# Side-chain replacements in a minibinder against RadC

The starting design was a 65-residue minibinder of three helices, modelled against the DNA repair protein RadC from Desulfacinum hydrothermale. The target sequence may represent a single domain of that protein.

Target: MNYFSESQLKVLEEAMTILEEAAQYGSNALLLNNPATASSYFMMRLAHREQEVFAVAFLDAKNRLIECRDMFFGTVDSSRIYIREVIRTALLLNARSIIAAHNHPSGDPEPSEQDMKITEDLKKACLLLDIRLLDHIVVGCNRVVSLTKEGLLYGAVA

Starting design: SFIEFIKKVVEKIKEVIKNTEKFSYLYILAKKLLKMKTEEEIYNYILIIVISLREVLEEYKRERS

This is the structural model for those sequences.
């Protein structure tokens, strides 16, 4: 499939050159320090995926991305999400915080009850080890839900 | 200014990809950058846009060969 005319492709290639150069003069570390930036990052990573992927971004003390890893595949539930592996990986990377994310291939980013249960369990496990779960991002087709932005992770009701 | 220059470049990306369903995520990212106000936010988003645009161009080249 030819998505672009030759002139459009040239525009994209020129834009790429300019932006690569600009990125070299700025910070080389991706900073995921707010829900909007994290949501954009995971939209890029997950929105096109045809199956459910549970990914975790591992961050240093300044919320710079150390590594993002696609950790589990298939429907999110307690039988497919191994919190011990998320925690083990965080400790091995010396991560101080993490952001969890997954997509809904249906396109609807509304969190399920299972999403909320896994999130709470992960939050508790992280807290015990002085690792902060900053957010859980649910990615739909052209929309995302940040549990932190919605007040569902650290909301007013304890 | 730096912000205005980068936004003009990103606007061109947005216009090229606005009708490509497969790369709609890049369109959304471009729109978000255009609303940003600080250099720190924009520098961080430049990296996200670069990664995404590289993937678009690599996929386009693969499909042409």

The binder's first and third helices lay against a largely hydrophobic target helix bearing Leu12, Ala15, Met16 and Leu19. The loop after its first helix covered target Tyr3 and Phe4, while its second helix and part of its third met another target helix around Ser40 and Met44.

All structures and outcomes here were predicted by computation, and none was measured. Each design was made from, and compared with, the best one so far, called the template.

## Tyrosine in place of Arg54

With tyrosine in place of Arg54, the binder's predicted hold on the target loosened. The arginine, on the third helix, had rested against target Met16 and formed a salt bridge with target Glu20. The variant could not be placed reliably on the target, plausibly because a neutral ring cannot supply that charge pairing.

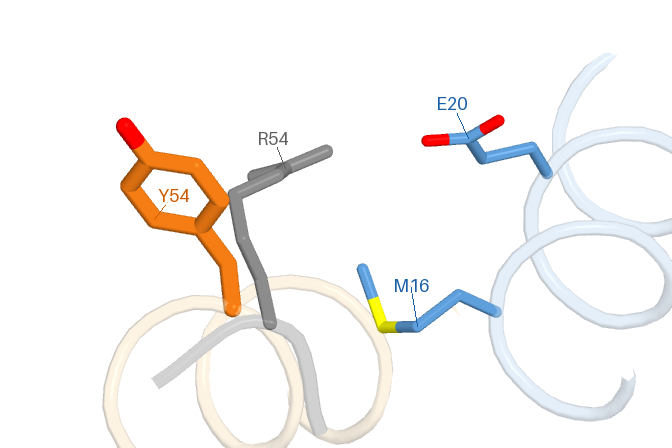
Tyrosine in place of Arg54 near target Met16 and Glu20, with the old side chain gray, the new one orange and target residues blue. These views use one predicted model apiece and draw its polar contacts as dashes; the text follows the consensus of the predictions, so the two can differ.

## Valine in place of Arg54

Against the template, valine in place of Arg54 was predicted to make a poorer binder. Again no dependable binding arrangement emerged. Since a large aromatic and a small branched residue both fell short, the likely requirement was arginine's reach and positive charge opposite target Glu20.

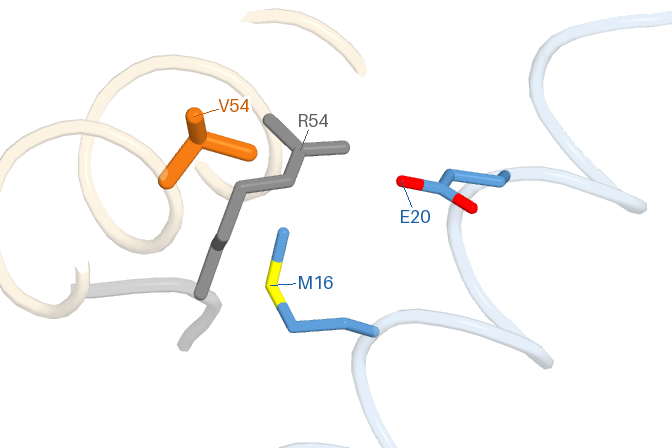
Valine in place of Arg54, beside target Met16 and Glu20.

## Methionine in place of Leu57, tryptophan in place of Arg64

With methionine in place of Leu57 and tryptophan in place of Arg64, the modelled grip neither tightened nor loosened. Methionine, also hydrophobic, kept leucine's contacts with target Leu12, Glu13 and Met16 and added Leu9. Near the binder's end, tryptophan lay against target Met1 and Asn2, where arginine had only grazed Asn2 and Leu9. The extra contact brought no evident benefit, and neither replacement was kept.

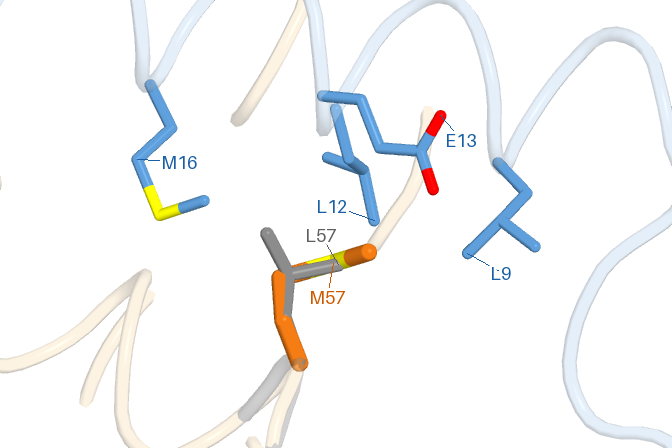
Methionine in place of Leu57 among target Leu9, Leu12, Glu13 and Met16, with the old binder overlaid on the new pose.

## Alanine in place of Val50 and Glu63

The design with alanine in place of both Val50 and Glu63 was expected to keep roughly the template's affinity. Ala50 still reached target Leu19 and Glu20, and binder Ile46 gained contact with target Ala22. Ala63 gave up glutamate's hydrogen bond and packing with target Tyr3, which suggested that these were dispensable or compensated. The template stayed unchanged.

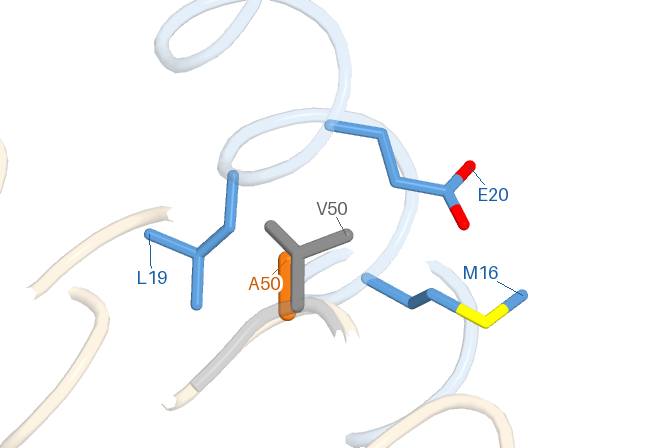
Alanine in place of Val50, facing target Met16, Leu19 and Glu20.

## Arginine in place of Ile13

The binder with arginine in place of Ile13 underperformed the template in the predictions. From the first helix, isoleucine had fitted against target Leu12 and Ala15. The variant had no well-defined position on the target, probably because a long, charged side chain is costly to bury against such a nonpolar surface.

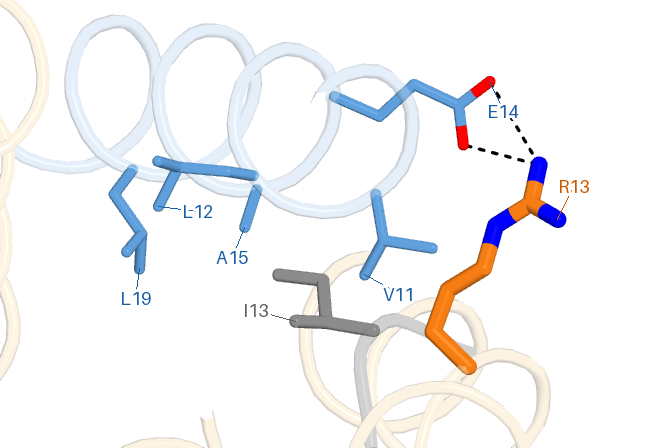
Arginine in place of Ile13, with target Val11, Leu12, Glu14, Ala15 and Leu19.

## Valine in place of Thr20, alanine in place of Ile28

Taken as a pair, valine in place of Thr20 and alanine in place of Ile28 gave a design predicted to bind about as tightly as the template. In the binder's loop, threonine had touched target Phe4, whereas the similarly sized valine touched Tyr3. On the second helix, alanine removed only isoleucine's glancing contacts with target Met43 and Asn142. Neither replacement was carried forward.

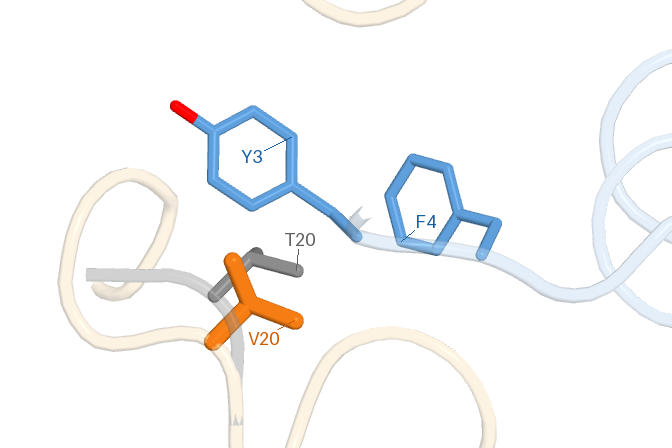
Valine in place of Thr20, next to target Tyr3 and Phe4.

## Phenylalanine in place of Leu47, leucine in place of Ile49

With phenylalanine in place of Leu47 and leucine in place of Ile49, the computed hold stayed about level. Phenylalanine retained target Leu30 but lost Ala29, while Leu49 settled against target Leu19, which isoleucine had scarcely reached. Both replacements preserved the third helix's hydrophobic character, perhaps explaining the tolerance. The template was retained.

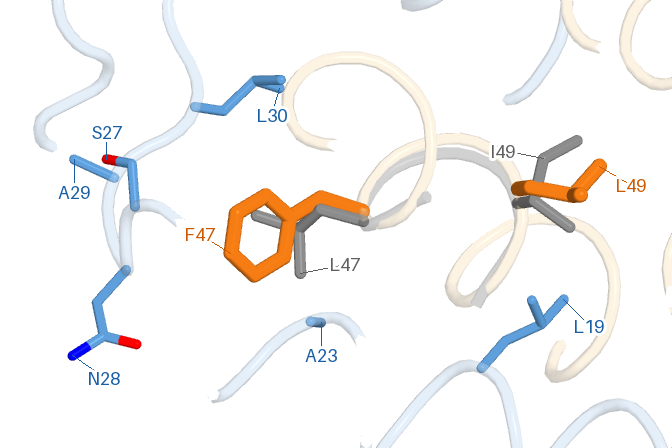
Phenylalanine in place of Leu47 and leucine in place of Ile49, near target Leu19, Ala23, Ala29 and Leu30.

## Proline in place of Ile28, glutamine in place of Ile46

Relative to the template, proline in place of Ile28 and glutamine in place of Ile46 were predicted to weaken binding. No convincing complex was obtained. Ile28 had been marginal to the interface, but proline can disrupt a helix. Glutamine put a polar amide where Ile46 had met target Leu19 and Ala23. Either replacement, or both, could have been responsible.

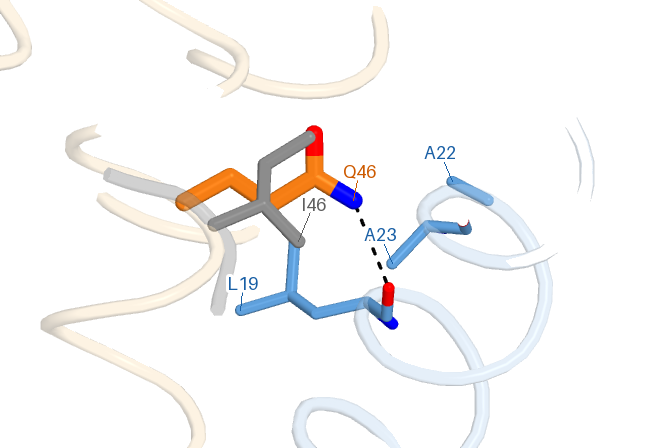
Glutamine in place of Ile46, opposite target Leu19, Ala22 and Ala23.

## Tryptophan in place of Val9, valine in place of Lys12

The modelled grip loosened with tryptophan in place of Val9 and valine in place of Lys12. Val9 had nestled among target Ala15, Ile18 and Leu19, while Lys12 merely brushed target Val11. The variant's placement was uncertain. Crowding by the bulky tryptophan was a reasonable explanation, although the two replacements were not tested separately.

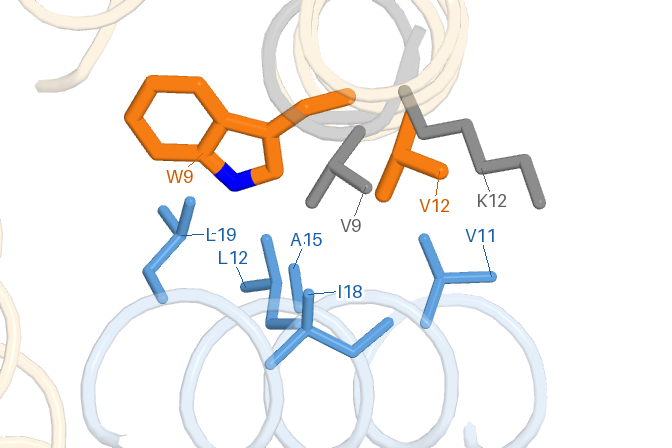
Tryptophan in place of Val9 and valine in place of Lys12, overlaid on the earlier pose near target Val11, Ala15, Ile18 and Leu19.

## Lysine in place of Tyr45, histidine in place of Lys61

The design with lysine in place of Tyr45 and histidine in place of Lys61 kept about the same predicted affinity. Hydrogen bonds from binder Tyr45 and Lys32 to target Ser40 disappeared, as did one from binder Asn44 to the backbone of target Leu31. Binder Thr20 left target Phe4, while binder Lys22 gained a hydrogen bond to target Tyr3, and His61 remained peripheral. These polar contacts appeared exchangeable, and the template stood.

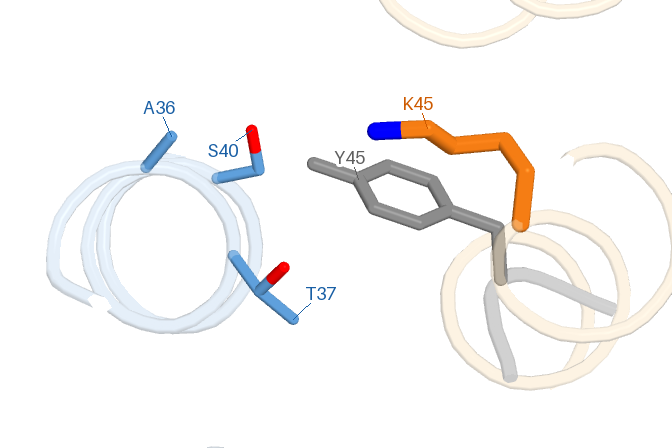
Lysine in place of Tyr45, near target Ala36, Thr37 and Ser40.

## Glutamate in place of Ile48

The binder with glutamate in place of Ile48 was predicted to underperform the template. Isoleucine had sat against target Leu30 and Tyr41, and the variant found no reliable fit. A carboxylate there would probably have to shed water without a positive partner to repay the cost.

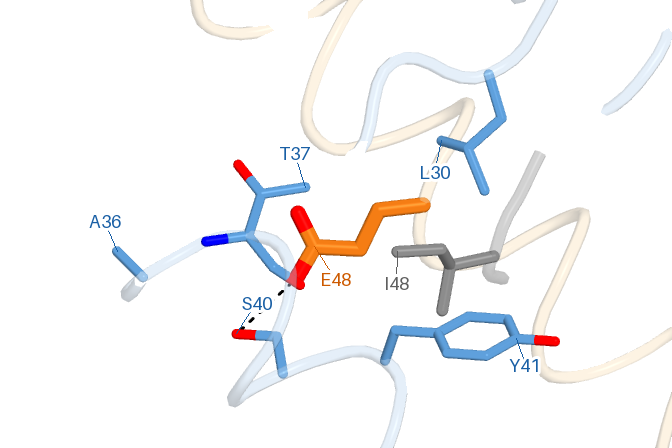
Glutamate in place of Ile48, among target Leu30, Thr37, Ser40 and Tyr41.

## Glutamate in place of Ile51

Taken alone, glutamate in place of Ile51 gave a design predicted to bind far more tightly than the template. Like isoleucine, glutamate lay against target Met44. Elsewhere, binder Ile48 gained target Ser40 and binder Glu55 gained target His48, while binder Thr20 and Tyr25 lost target Phe4 and Met44, respectively.

Glu51 formed no salt bridge, and the contacts did not readily explain so large a gain. Possibly its carbon chain preserved the packing while its charged tip stayed in water. This design became the template.

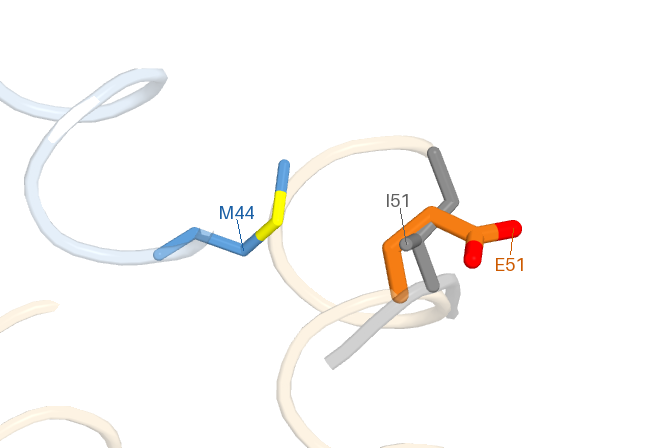
Glutamate in place of Ile51, beside target Met44.

## Alanine in place of Val16, asparagine in place of Arg64

With alanine in place of Val16 and asparagine in place of Arg64, the predicted hold tightened. Valine had contacted target Phe4, Gln8, Val11 and Leu12. Alanine kept only Gln8 and Leu12, but its backbone formed a hydrogen bond to Gln8, perhaps because the smaller side chain allowed a closer approach. Asn64 hydrogen-bonded to the backbone of target Met1, where arginine had only skimmed Asn2. Their contributions could not be separated, and both joined Glu51 in the template.

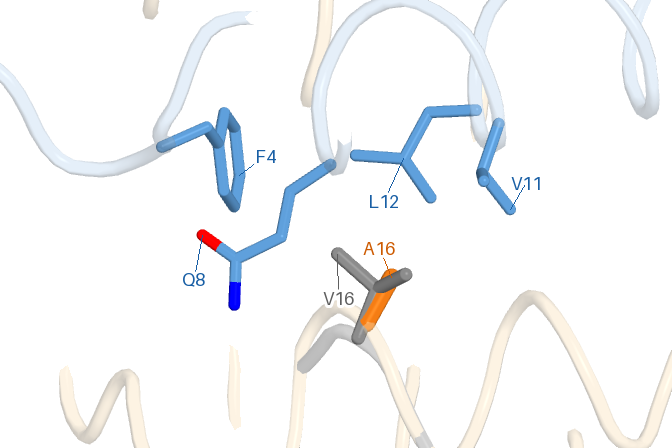
Alanine in place of Val16, with target Phe4, Gln8, Val11 and Leu12.

## Arginine in place of Val50

Against this template, arginine in place of Val50 was predicted to leave a poorer binder. Arginine kept valine's contacts with target Met16, Leu19 and Glu20, reached Ala23 and formed a salt bridge with Glu20. However, binder Ile6, Val9 and Ile46 all lost target Leu19, although binder Ile49 gained it and Ile46 picked up target Ala22. The disturbed hydrophobic packing apparently outweighed the added charge pair, and valine stayed.

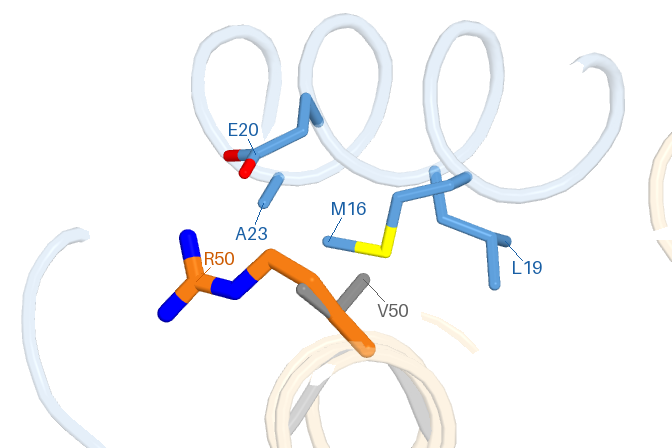
Arginine in place of Val50, facing target Met16, Leu19, Glu20 and Ala23.

## Methionine in place of Leu29 and Ile48

The computed grip loosened greatly with methionine in place of both Leu29 and Ile48. In the template, Leu29 covered target Ser40, Met43 and Met44, and Ile48 covered target Leu30, Ser40, Tyr41 and Met44. The variant could not be positioned with confidence and was dropped. Longer, more flexible methionines may have fitted this shared patch less well than the branched originals.

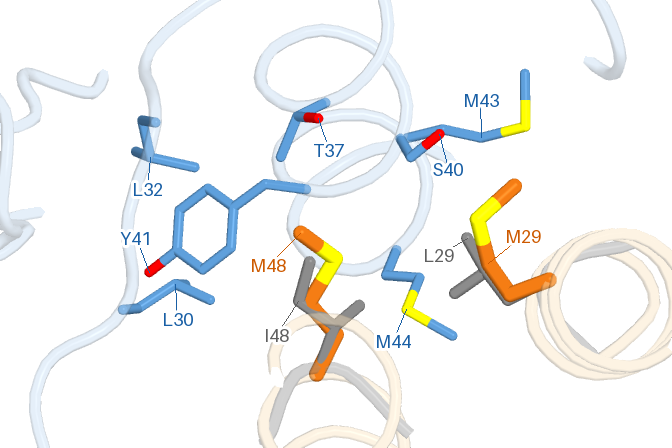
Methionine in place of Leu29 and Ile48, around target Leu30, Ser40, Tyr41, Met43 and Met44.

## Lysine in place of Ser24, methionine in place of Leu29

The design with lysine in place of Ser24 and methionine in place of Leu29 lost a great deal of predicted affinity. Serine's hydrogen bond to target Asn142 gave way to a faint touch, and Met29 kept target Ser40 and Met44 but lost Met43. Binder Tyr25 shifted from target Ala47 and His48 to Met44, and binder Glu55 also lost His48. New first-helix contacts with target Leu19 and Ala22 evidently did not compensate, and the template stood. Met29 featured in both large losses, which made it suspect, but it was never tested alone.

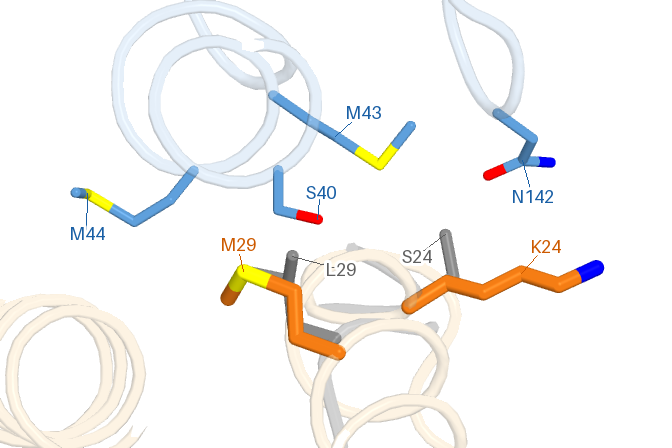
Lysine in place of Ser24 and methionine in place of Leu29, with target Ser40, Met43, Met44 and Asn142.

## Methionine in place of Tyr43, alanine in place of Ser52

The binder with methionine in place of Tyr43 and alanine in place of Ser52 was predicted to outbind the template. Tyrosine had leaned on target Tyr25 and Gly26, whereas methionine only grazed these and Ala22. Alanine kept serine's contact with target Met44, and binder Ile46 lost target Leu19. The contacts alone did not account for the gain. Alanine favors helices and may have suited the nonpolar target Met44 better, but neither replacement was isolated. Both were kept.

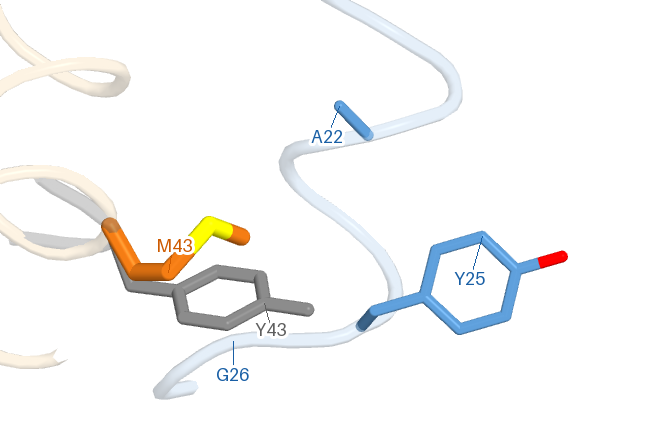
Methionine in place of Tyr43, near target Ala22, Tyr25 and Gly26.

## The resulting design

The best design overall carried Ala16, Met43, Glu51, Ala52 and Asn64. It was predicted to bind far better than the starting design, with a confidently modelled interface, although the hydrogen bond from Asn64 was no longer among its contacts.

Final design: SFIEFIKKVVEKIKEAIKNTEKFSYLYILAKKLLKMKTEEEIMNYILIIVEALREVLEEYKRENS

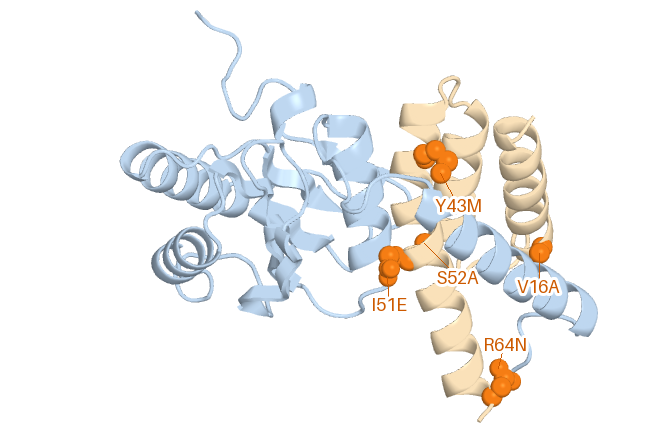
The whole final complex, with the target pale blue, the binder pale orange and side chains that differ from the start as orange spheres.

## What the predictions favored

The predictions favored aliphatic side chains at binder positions 9, 13, 46, 50, 53 and 57, along the target helix from Leu12 to Ala23. Binder Phe23 and Tyr60, never varied, supplied aromatic cover for target Tyr3 and Phe4. Around target Ser40 and Met44, the preferred designs kept branched hydrophobic residues at binder positions 29 and 48, with binder Ser24 hydrogen-bonded to target Asn142.

Charge was favored at particular binder sites: arginine at 54, opposite target Glu20, and glutamate at 51, beside target Met44. Alanines at 16 and 52 belonged to improved designs, though only alongside Asn64 and Met43, respectively.

The predictions argued against arginine at binder positions 13 or 50, glutamate at 48, and removal of Arg54. Paired replacements also cast doubt on tryptophan at 9, lysine at 24, proline at 28, methionine at 29 or 48, and glutamine at 46. Additional contacts did not by themselves improve predicted binding, and even a new salt bridge was disfavored when the surrounding hydrophobic packing was disturbed.